How can a small antibody domain grip a surface where oily side chains sit right beside polar and charged ones? The target is a DUF6083 domain-containing protein from Streptomyces venezuelae, and its site spans helices and loops with just that mixture. The binder is a nanobody with three variable loops, CDR1 to CDR3. All structures and binding effects described here come from computer prediction, not from experiments.

The target's sequence is: MASVDGKDLWRTGQDESHPDTCPKCRLPWEPVPTDDHDWIMLEPDFSSPAHTVPPRQRWYLRQGWAVQDDSCPKPGQQCRIPHALACPDQELPDLWRWLTALRKDNLRKAQRLF

The starting nanobody's sequence is: QVQLVESGGGLVQPGRSLRLSCAASGYTFSNPFMAWYRQAPGKQRELVASILNSGSTDYADSVKGRFTISRDNGKNTVYLQMNSLKPEDTAVYYCNVNEDLYWGQGTQVTVSS

Backbone model:
Amino acid sequence: MASVDGKDLWRTGQDESHPDTCPKCRLPWEPVPTDDHDWIMLEPDFSSPAHTVPPRQRWYLRQGWAVQDDSCPKPGQQCRIPHALACPDQELPDLWRWLTALRKDNLRKAQRLF
Amino acid sequence: QVQLVESGGGLVQPGRSLRLSCAASGYTFSNPFMAWYRQAPGKQRELVASILNSGSTDYADSVKGRFTISRDNGKNTVYLQMNSLKPEDTAVYYCNVNEDLYWGQGTQVTVSS
Repeated sequence: MASVDGKDLWRTGQDESHPDTCPKCRLPWEPVPTDDHDWIMLEPDFSSPAHTVPPRQRWYLRQGWAVQDDSCPKPGQQCRIPHALACPDQELPDLWRWLTALRKDNLRKAQRLF
Repeated sequence: QVQLVESGGGLVQPGRSLRLSCAASGYTFSNPFMAWYRQAPGKQRELVASILNSGSTDYADSVKGRFTISRDNGKNTVYLQMNSLKPEDTAVYYCNVNEDLYWGQGTQVTVSS
């Protein structure tokens, strides 16, 4: 019996504290509170046309809160993305050219930290 | 309303240079990824060069060392400097933002003696 509804531990920020950097790649990330008393770690200074982002990965900032919206995006509407999509130390398939470019750029930045 | 306007194409001899421009409007934020594509007759559209808001660039192998992509950080405008042009560079050139659905009409580049 596998249940995913009793534990929300896969979300970042389960405790009240959050680090200033990604624990995997060590790059700065942007912690933003969500309306369910949790945190999402967004990719800093990056927005994408919302339709180019999978619906469950679309984040919008509203008065200091990060919210998701599964409605169809309007033309030209932009959203934020989780840092995890852009983290060079996450194993993800090569989905889109813009995401691949962002992850490569982050890899270069992370290599300069070491 | 989203709009992409490419310009700067023309007919040139092999070995010459052209500079393309693209103005993107209707996006509410600075666009983090801009790219140039090209489509020759009977071929699929292919990526030529891309640039992130950070200034990081990438190029197709066929143009590396000859083409340079750049952007104006104060505008949603991207440029393509094309040096040492060859007949195989003949195509309609398009710019695009982040692989969004919107495309402009493109600008024709023809390289012929």

Residues are numbered sequentially along each chain, not by an antibody scheme. Each candidate adds one nanobody mutation to the best design so far and is compared with that design.

What happens when Tyr27 in CDR1 is mutated to Gln? The candidate ranks worse and is set aside. The tyrosine rests against the target's Pro49, whereas with glutamine the binder cannot be placed reliably. Aromatic rings pair well with proline, so the loss of that flat surface is a plausible cause.

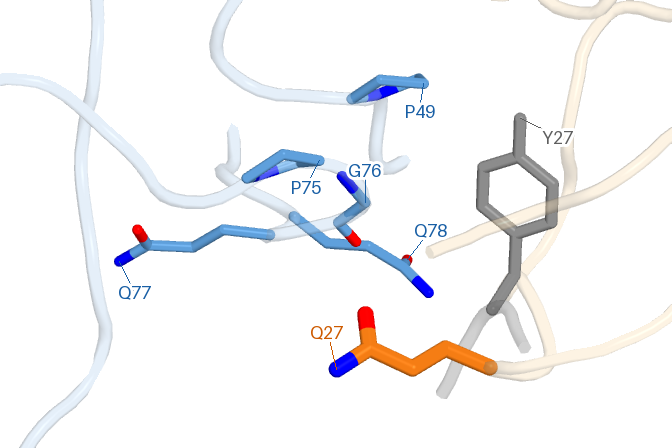
Tyr27 to Gln near the target's Pro49, Gly76 and Gln78, with the old side chain gray, the new one orange and target residues blue. Here and below, any dashes link polar atoms that lie close in one sampled model; the text goes by what most predictions agree on, which may be fewer bonds.

How does Pro32 to Ser, also in CDR1, fare? It is predicted to improve binding and is carried forward. Proline makes no consistent contact, while serine hydrogen-bonds to the target's Gln78. Elsewhere, the binder's Asn31 forms a backbone-to-backbone hydrogen bond with target Ser47, its Asn53 bonds to the backbone of target Asp45, and its Leu52 meets target Leu102. Besides supplying a hydroxyl, the mutation may free the loop to settle against the target.

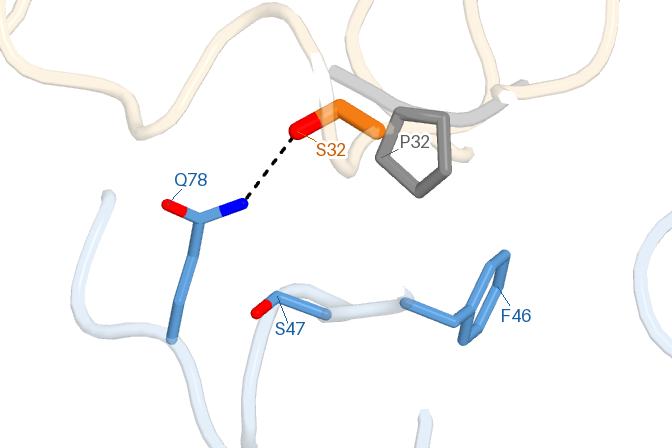
Pro32 to Ser, with the target's Phe46, Ser47 and Gln78.

What comes of Asn98 to Gln in CDR3? This candidate ranks far better and becomes the best design so far. Asparagine already hydrogen-bonds to the target's Ser48 and touches its Pro49, Thr52 and Trp98. Glutamine keeps all of this, fits more closely against Ser48 and adds a hydrogen bond to Thr52. The extra methylene probably carries the same amide deeper into a partly polar niche.

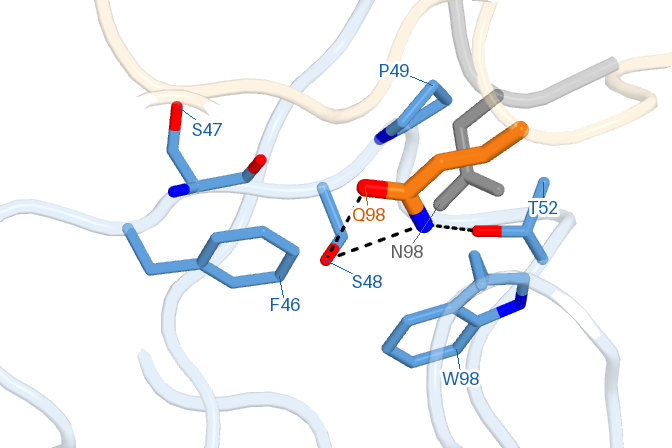
Asn98 to Gln, with the target's Ser48, Pro49, Thr52 and Trp98.

What is the effect of Asp100 to Tyr in the same loop? It is computed to be strongly unfavorable, so aspartate stays. Aspartate lies against the target's Pro49 and Thr52. Tyrosine keeps Pro49, trades Thr52 for His51 and hydrogen-bonds to the backbone of Gly76. The binder's Phe33 also gains contact with target Arg97, but its Val2 leaves target Pro75 and its Thr28 loses a backbone hydrogen bond to target Gln78. The bulky ring may earn its new contacts by displacing existing ones.

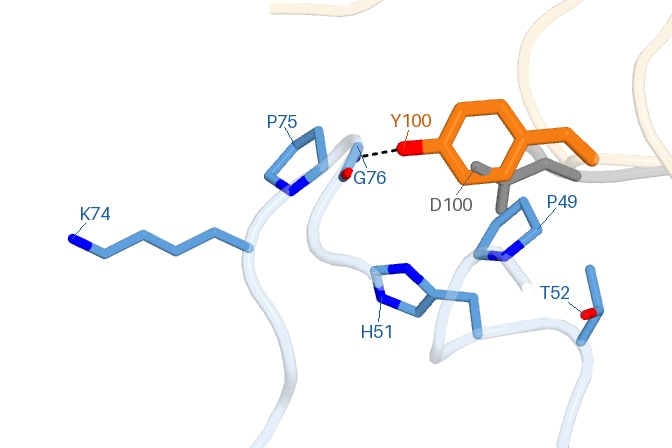
Asp100 to Tyr, with the target's Pro49, His51, Thr52 and Gly76.

Where does Ser56 to Tyr in CDR2 lead? The ranking is about the same, and the mutation is not adopted. Serine hydrogen-bonds to the target's Asp105 and Arg108, while tyrosine instead leans on Lys104, Asp105 and Arg108. Broader surface contact seems roughly to repay the lost hydrogen bonds.

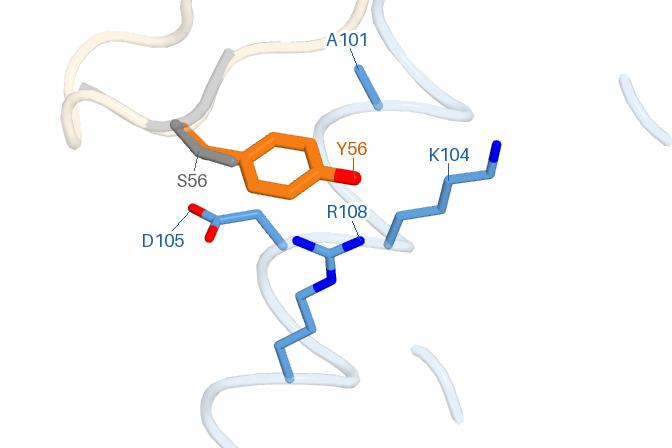
Ser56 to Tyr, with the target's Lys104, Asp105 and Arg108.

How does the design respond to Phe33 to Trp in CDR1? The mutation is computed to be favorable and joins the best design so far. At this stage phenylalanine touches the target's Trp98 and Ala101. Tryptophan extends to Arg97 as well, and the binder's Gln98 gains contact with target Phe46. The larger ring likely covers more of this helical face, where arginine also offers a good partner for an aromatic surface.

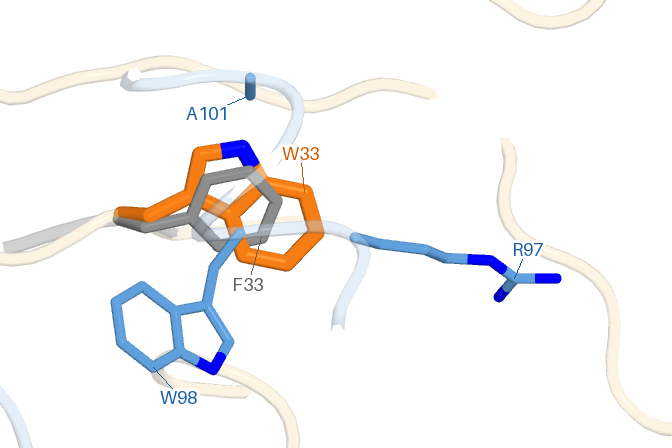
Phe33 to Trp, with the target's Arg97, Trp98 and Ala101.

What follows from Gly26 to Arg in CDR1? Predicted binding is essentially unchanged, and glycine stays. Glycine only grazes the target's Pro75 and Gly76, and arginine just brushes Gly76. At the rim of the interface, the added charge appears to find no partner.

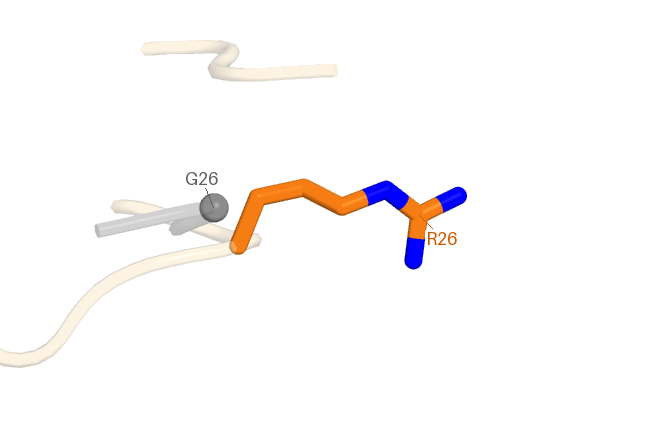
Gly26 to Arg, with no target residue close enough to be drawn.

How does Trp33 to Leu compare? It is predicted to impair binding and is dropped. Leucine still touches the target's Trp98 but gives up Arg97 and Ala101. A new contact between the binder's Tyr102 and target His51 evidently does not compensate. Being hydrophobic seems insufficient where a broad ring can span the patch.

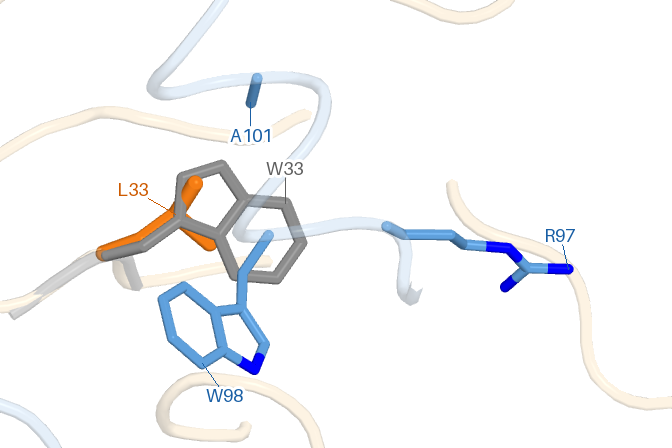
Trp33 to Leu, with the target's Arg97, Trp98 and Ala101.

What about Trp33 to Met? This candidate ranks worse, so tryptophan remains. Methionine likewise reaches only the target's Trp98, and the backbone of the binder's Thr28 loses its hydrogen bond to target Gln78. A long, flexible chain apparently cannot replace a wide, flat surface.

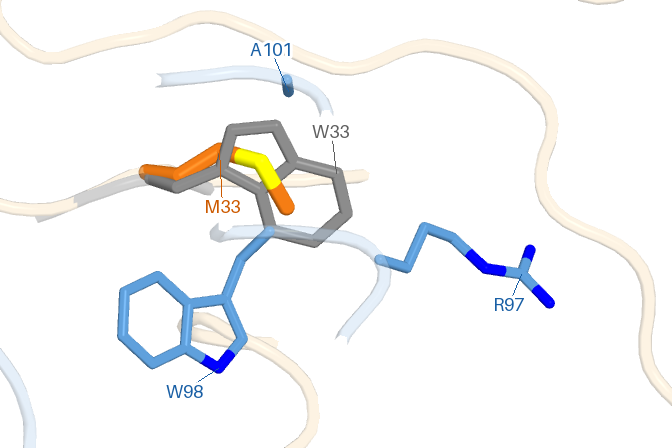
Trp33 to Met, with the target's Arg97, Trp98 and Ala101.

What does Gln98 to Leu do in CDR3? It is predicted to impair binding severely and is not kept. In the best design so far, glutamine nestles among the target's Phe46, Ser48, Pro49 and Trp98 and hydrogen-bonds to Ser48. With leucine, the prediction yields no dependable binding arrangement. Despite the oily neighbors, the niche probably needs a polar tip, which both asparagine and glutamine provide.

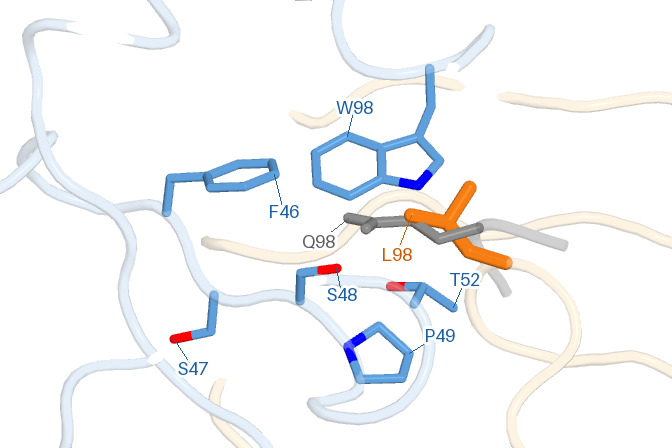
Gln98 to Leu, with the target's Phe46, Ser48, Pro49 and Trp98.

How does Asp100 to Glu turn out? The mutation is computed to be unfavorable and is discarded. Glutamate keeps the contact with the target's Thr52 but loses Pro49. Since the charge is unchanged, length is the likely problem. Together with the tyrosine result, this suggests a position suited to a short side chain.

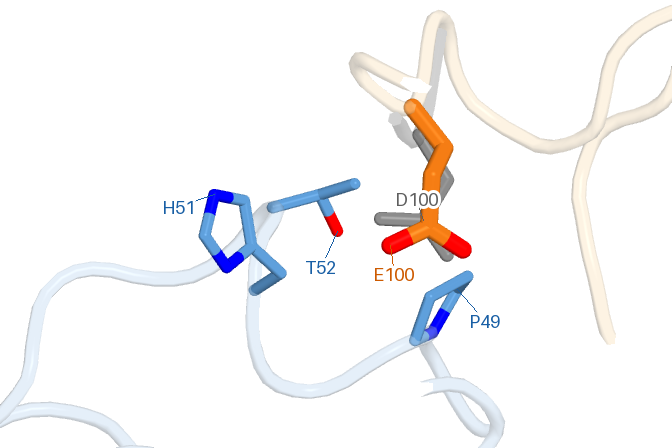
Asp100 to Glu, with the target's Pro49, His51 and Thr52.

What results from Asp58 to Leu in CDR2? The candidate ranks far worse, and aspartate is retained. Aspartate makes only glancing contact with the target's Lys104 and Arg108, yet the leucine variant has no trustworthy placement on the target. Such slight contacts do not explain so large an effect. Attraction between opposite charges, which needs no close packing, may contribute.

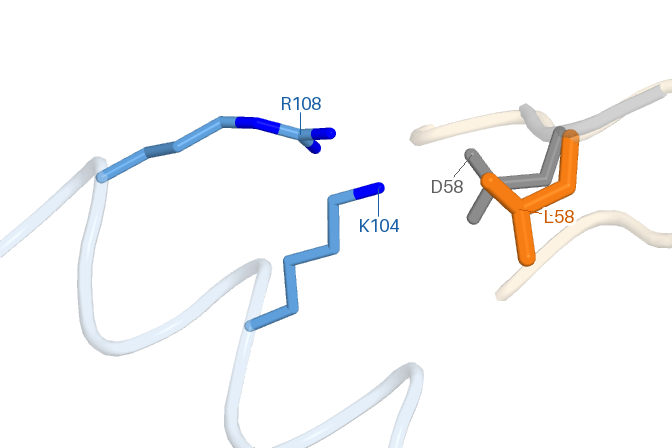
Asp58 to Leu, with the variant laid onto the earlier design's pose beside the target's Lys104 and Arg108.

What is the outcome of Tyr102 to Pro in CDR3? It is computed to be highly unfavorable and goes no further. Tyrosine sits against the target's Pro75, whereas proline holds no lasting contact. The binder's Tyr27 gains a hydrogen bond to target Gln78, but its Val2 loses target Pro75, its Gln98 loses target Phe46, and its Ser32 no longer bonds to the backbone of target Ser47. Proline both removes the aromatic ring and constrains the backbone, which may account for the spread of these losses.

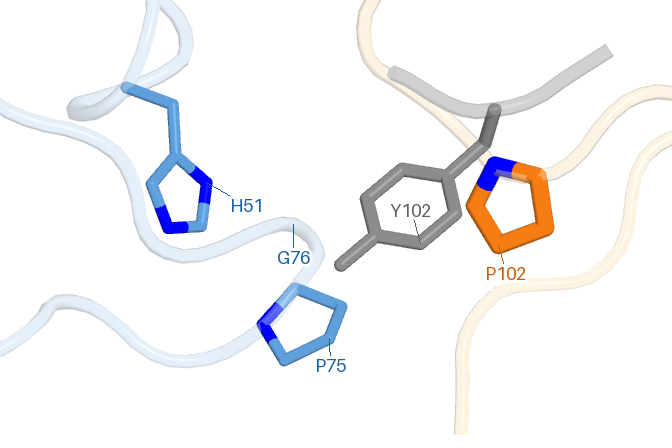
Tyr102 to Pro, with the target's His51, Pro75 and Gly76.

And Tyr102 to Phe? The ranking holds about level, so tyrosine stays. Phenylalanine meets the target's Pro75 just as tyrosine does, suggesting that the ring matters here and the hydroxyl adds little.

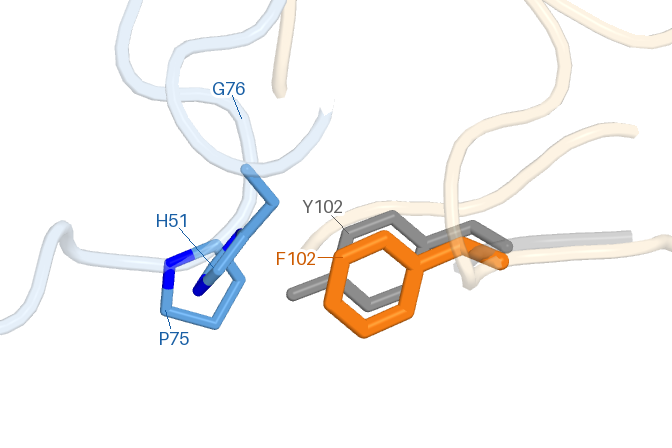
Tyr102 to Phe, with the target's His51, Pro75 and Gly76.

What happens with Leu52 to Ile in CDR2? The mutation is computed to be neutral and is not carried forward. Both side chains contact the target's Ala101, Leu102 and Asp105, and isoleucine also reaches Phe46. This patch seems to accept either branched shape, with no clear reward for the extra contact.

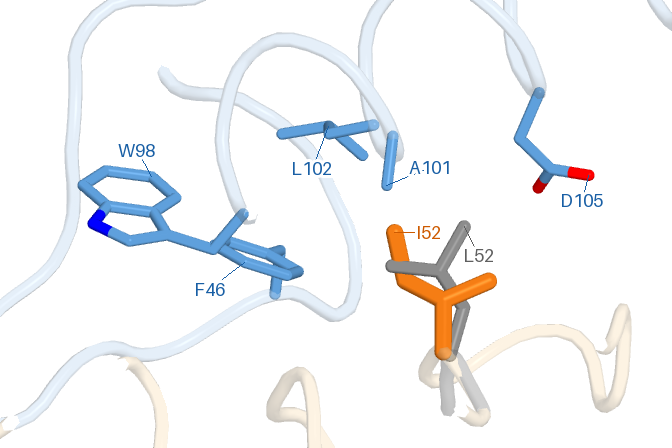
Leu52 to Ile, with the target's Phe46, Ala101, Leu102 and Asp105.

How does Gly26 to Tyr fare? It ranks about the same and is left out. Where glycine skims the target's Pro75 and Gly76, tyrosine only skims Gly76. Like arginine, it probably has too little target surface within reach to matter.

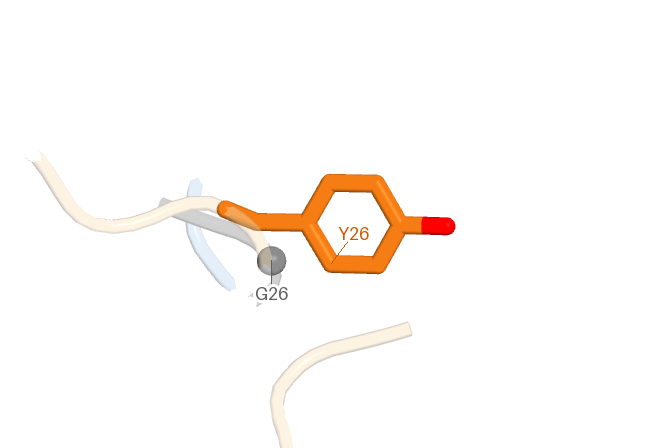
Gly26 to Tyr, with no target residue near enough to be shown.

The best design overall combines Pro32 to Ser, Asn98 to Gln and Phe33 to Trp. It ranks far better than the starting nanobody, and its interface is predicted with confidence.

Its sequence is: QVQLVESGGGLVQPGRSLRLSCAASGYTFSNSWMAWYRQAPGKQRELVASILNSGSTDYADSVKGRFTISRDNGKNTVYLQMNSLKPEDTAVYYCNVQEDLYWGQGTQVTVSS

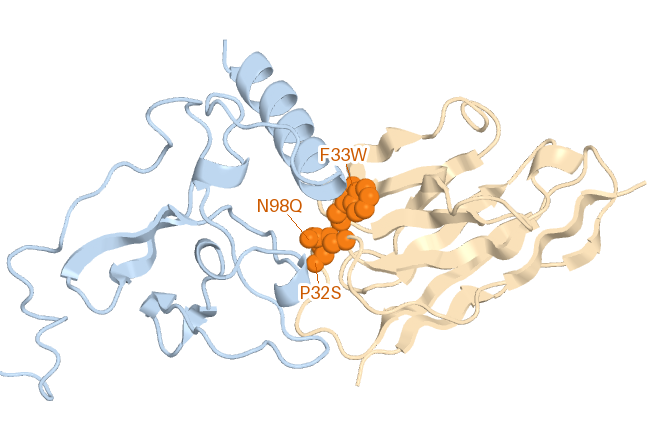
The whole final complex, with the target pale blue, the binder pale orange and the side chains that differ from the start as orange spheres.

For this target, the predictions favor a glutamine at binder position 98, long enough to enter the niche by target Ser48 and Pro49 and polar enough to hydrogen-bond there. They favor tryptophan at binder position 33, across target Arg97, Trp98 and Ala101, and a small polar serine at 32, facing target Ser47 and Gln78. Aromatic rings at binder positions 27 and 102 suit the target's Pro49 and Pro75 respectively, and aspartate is preferred at both 58 and 100. The modelled interface also includes a salt bridge from binder Glu99 to target Arg97 and a hydrogen bond from binder Ser54 to target Asp105, though no mutation tests either.

Binder positions 26, 52 and 56 tolerate the substitutions tried without predicted gain. The predictions argue against losing the ring at 27, 33 or 102, placing proline at 32 or 102, enlarging the side chain at 100, and putting leucine in place of the polar group at 58 or 98.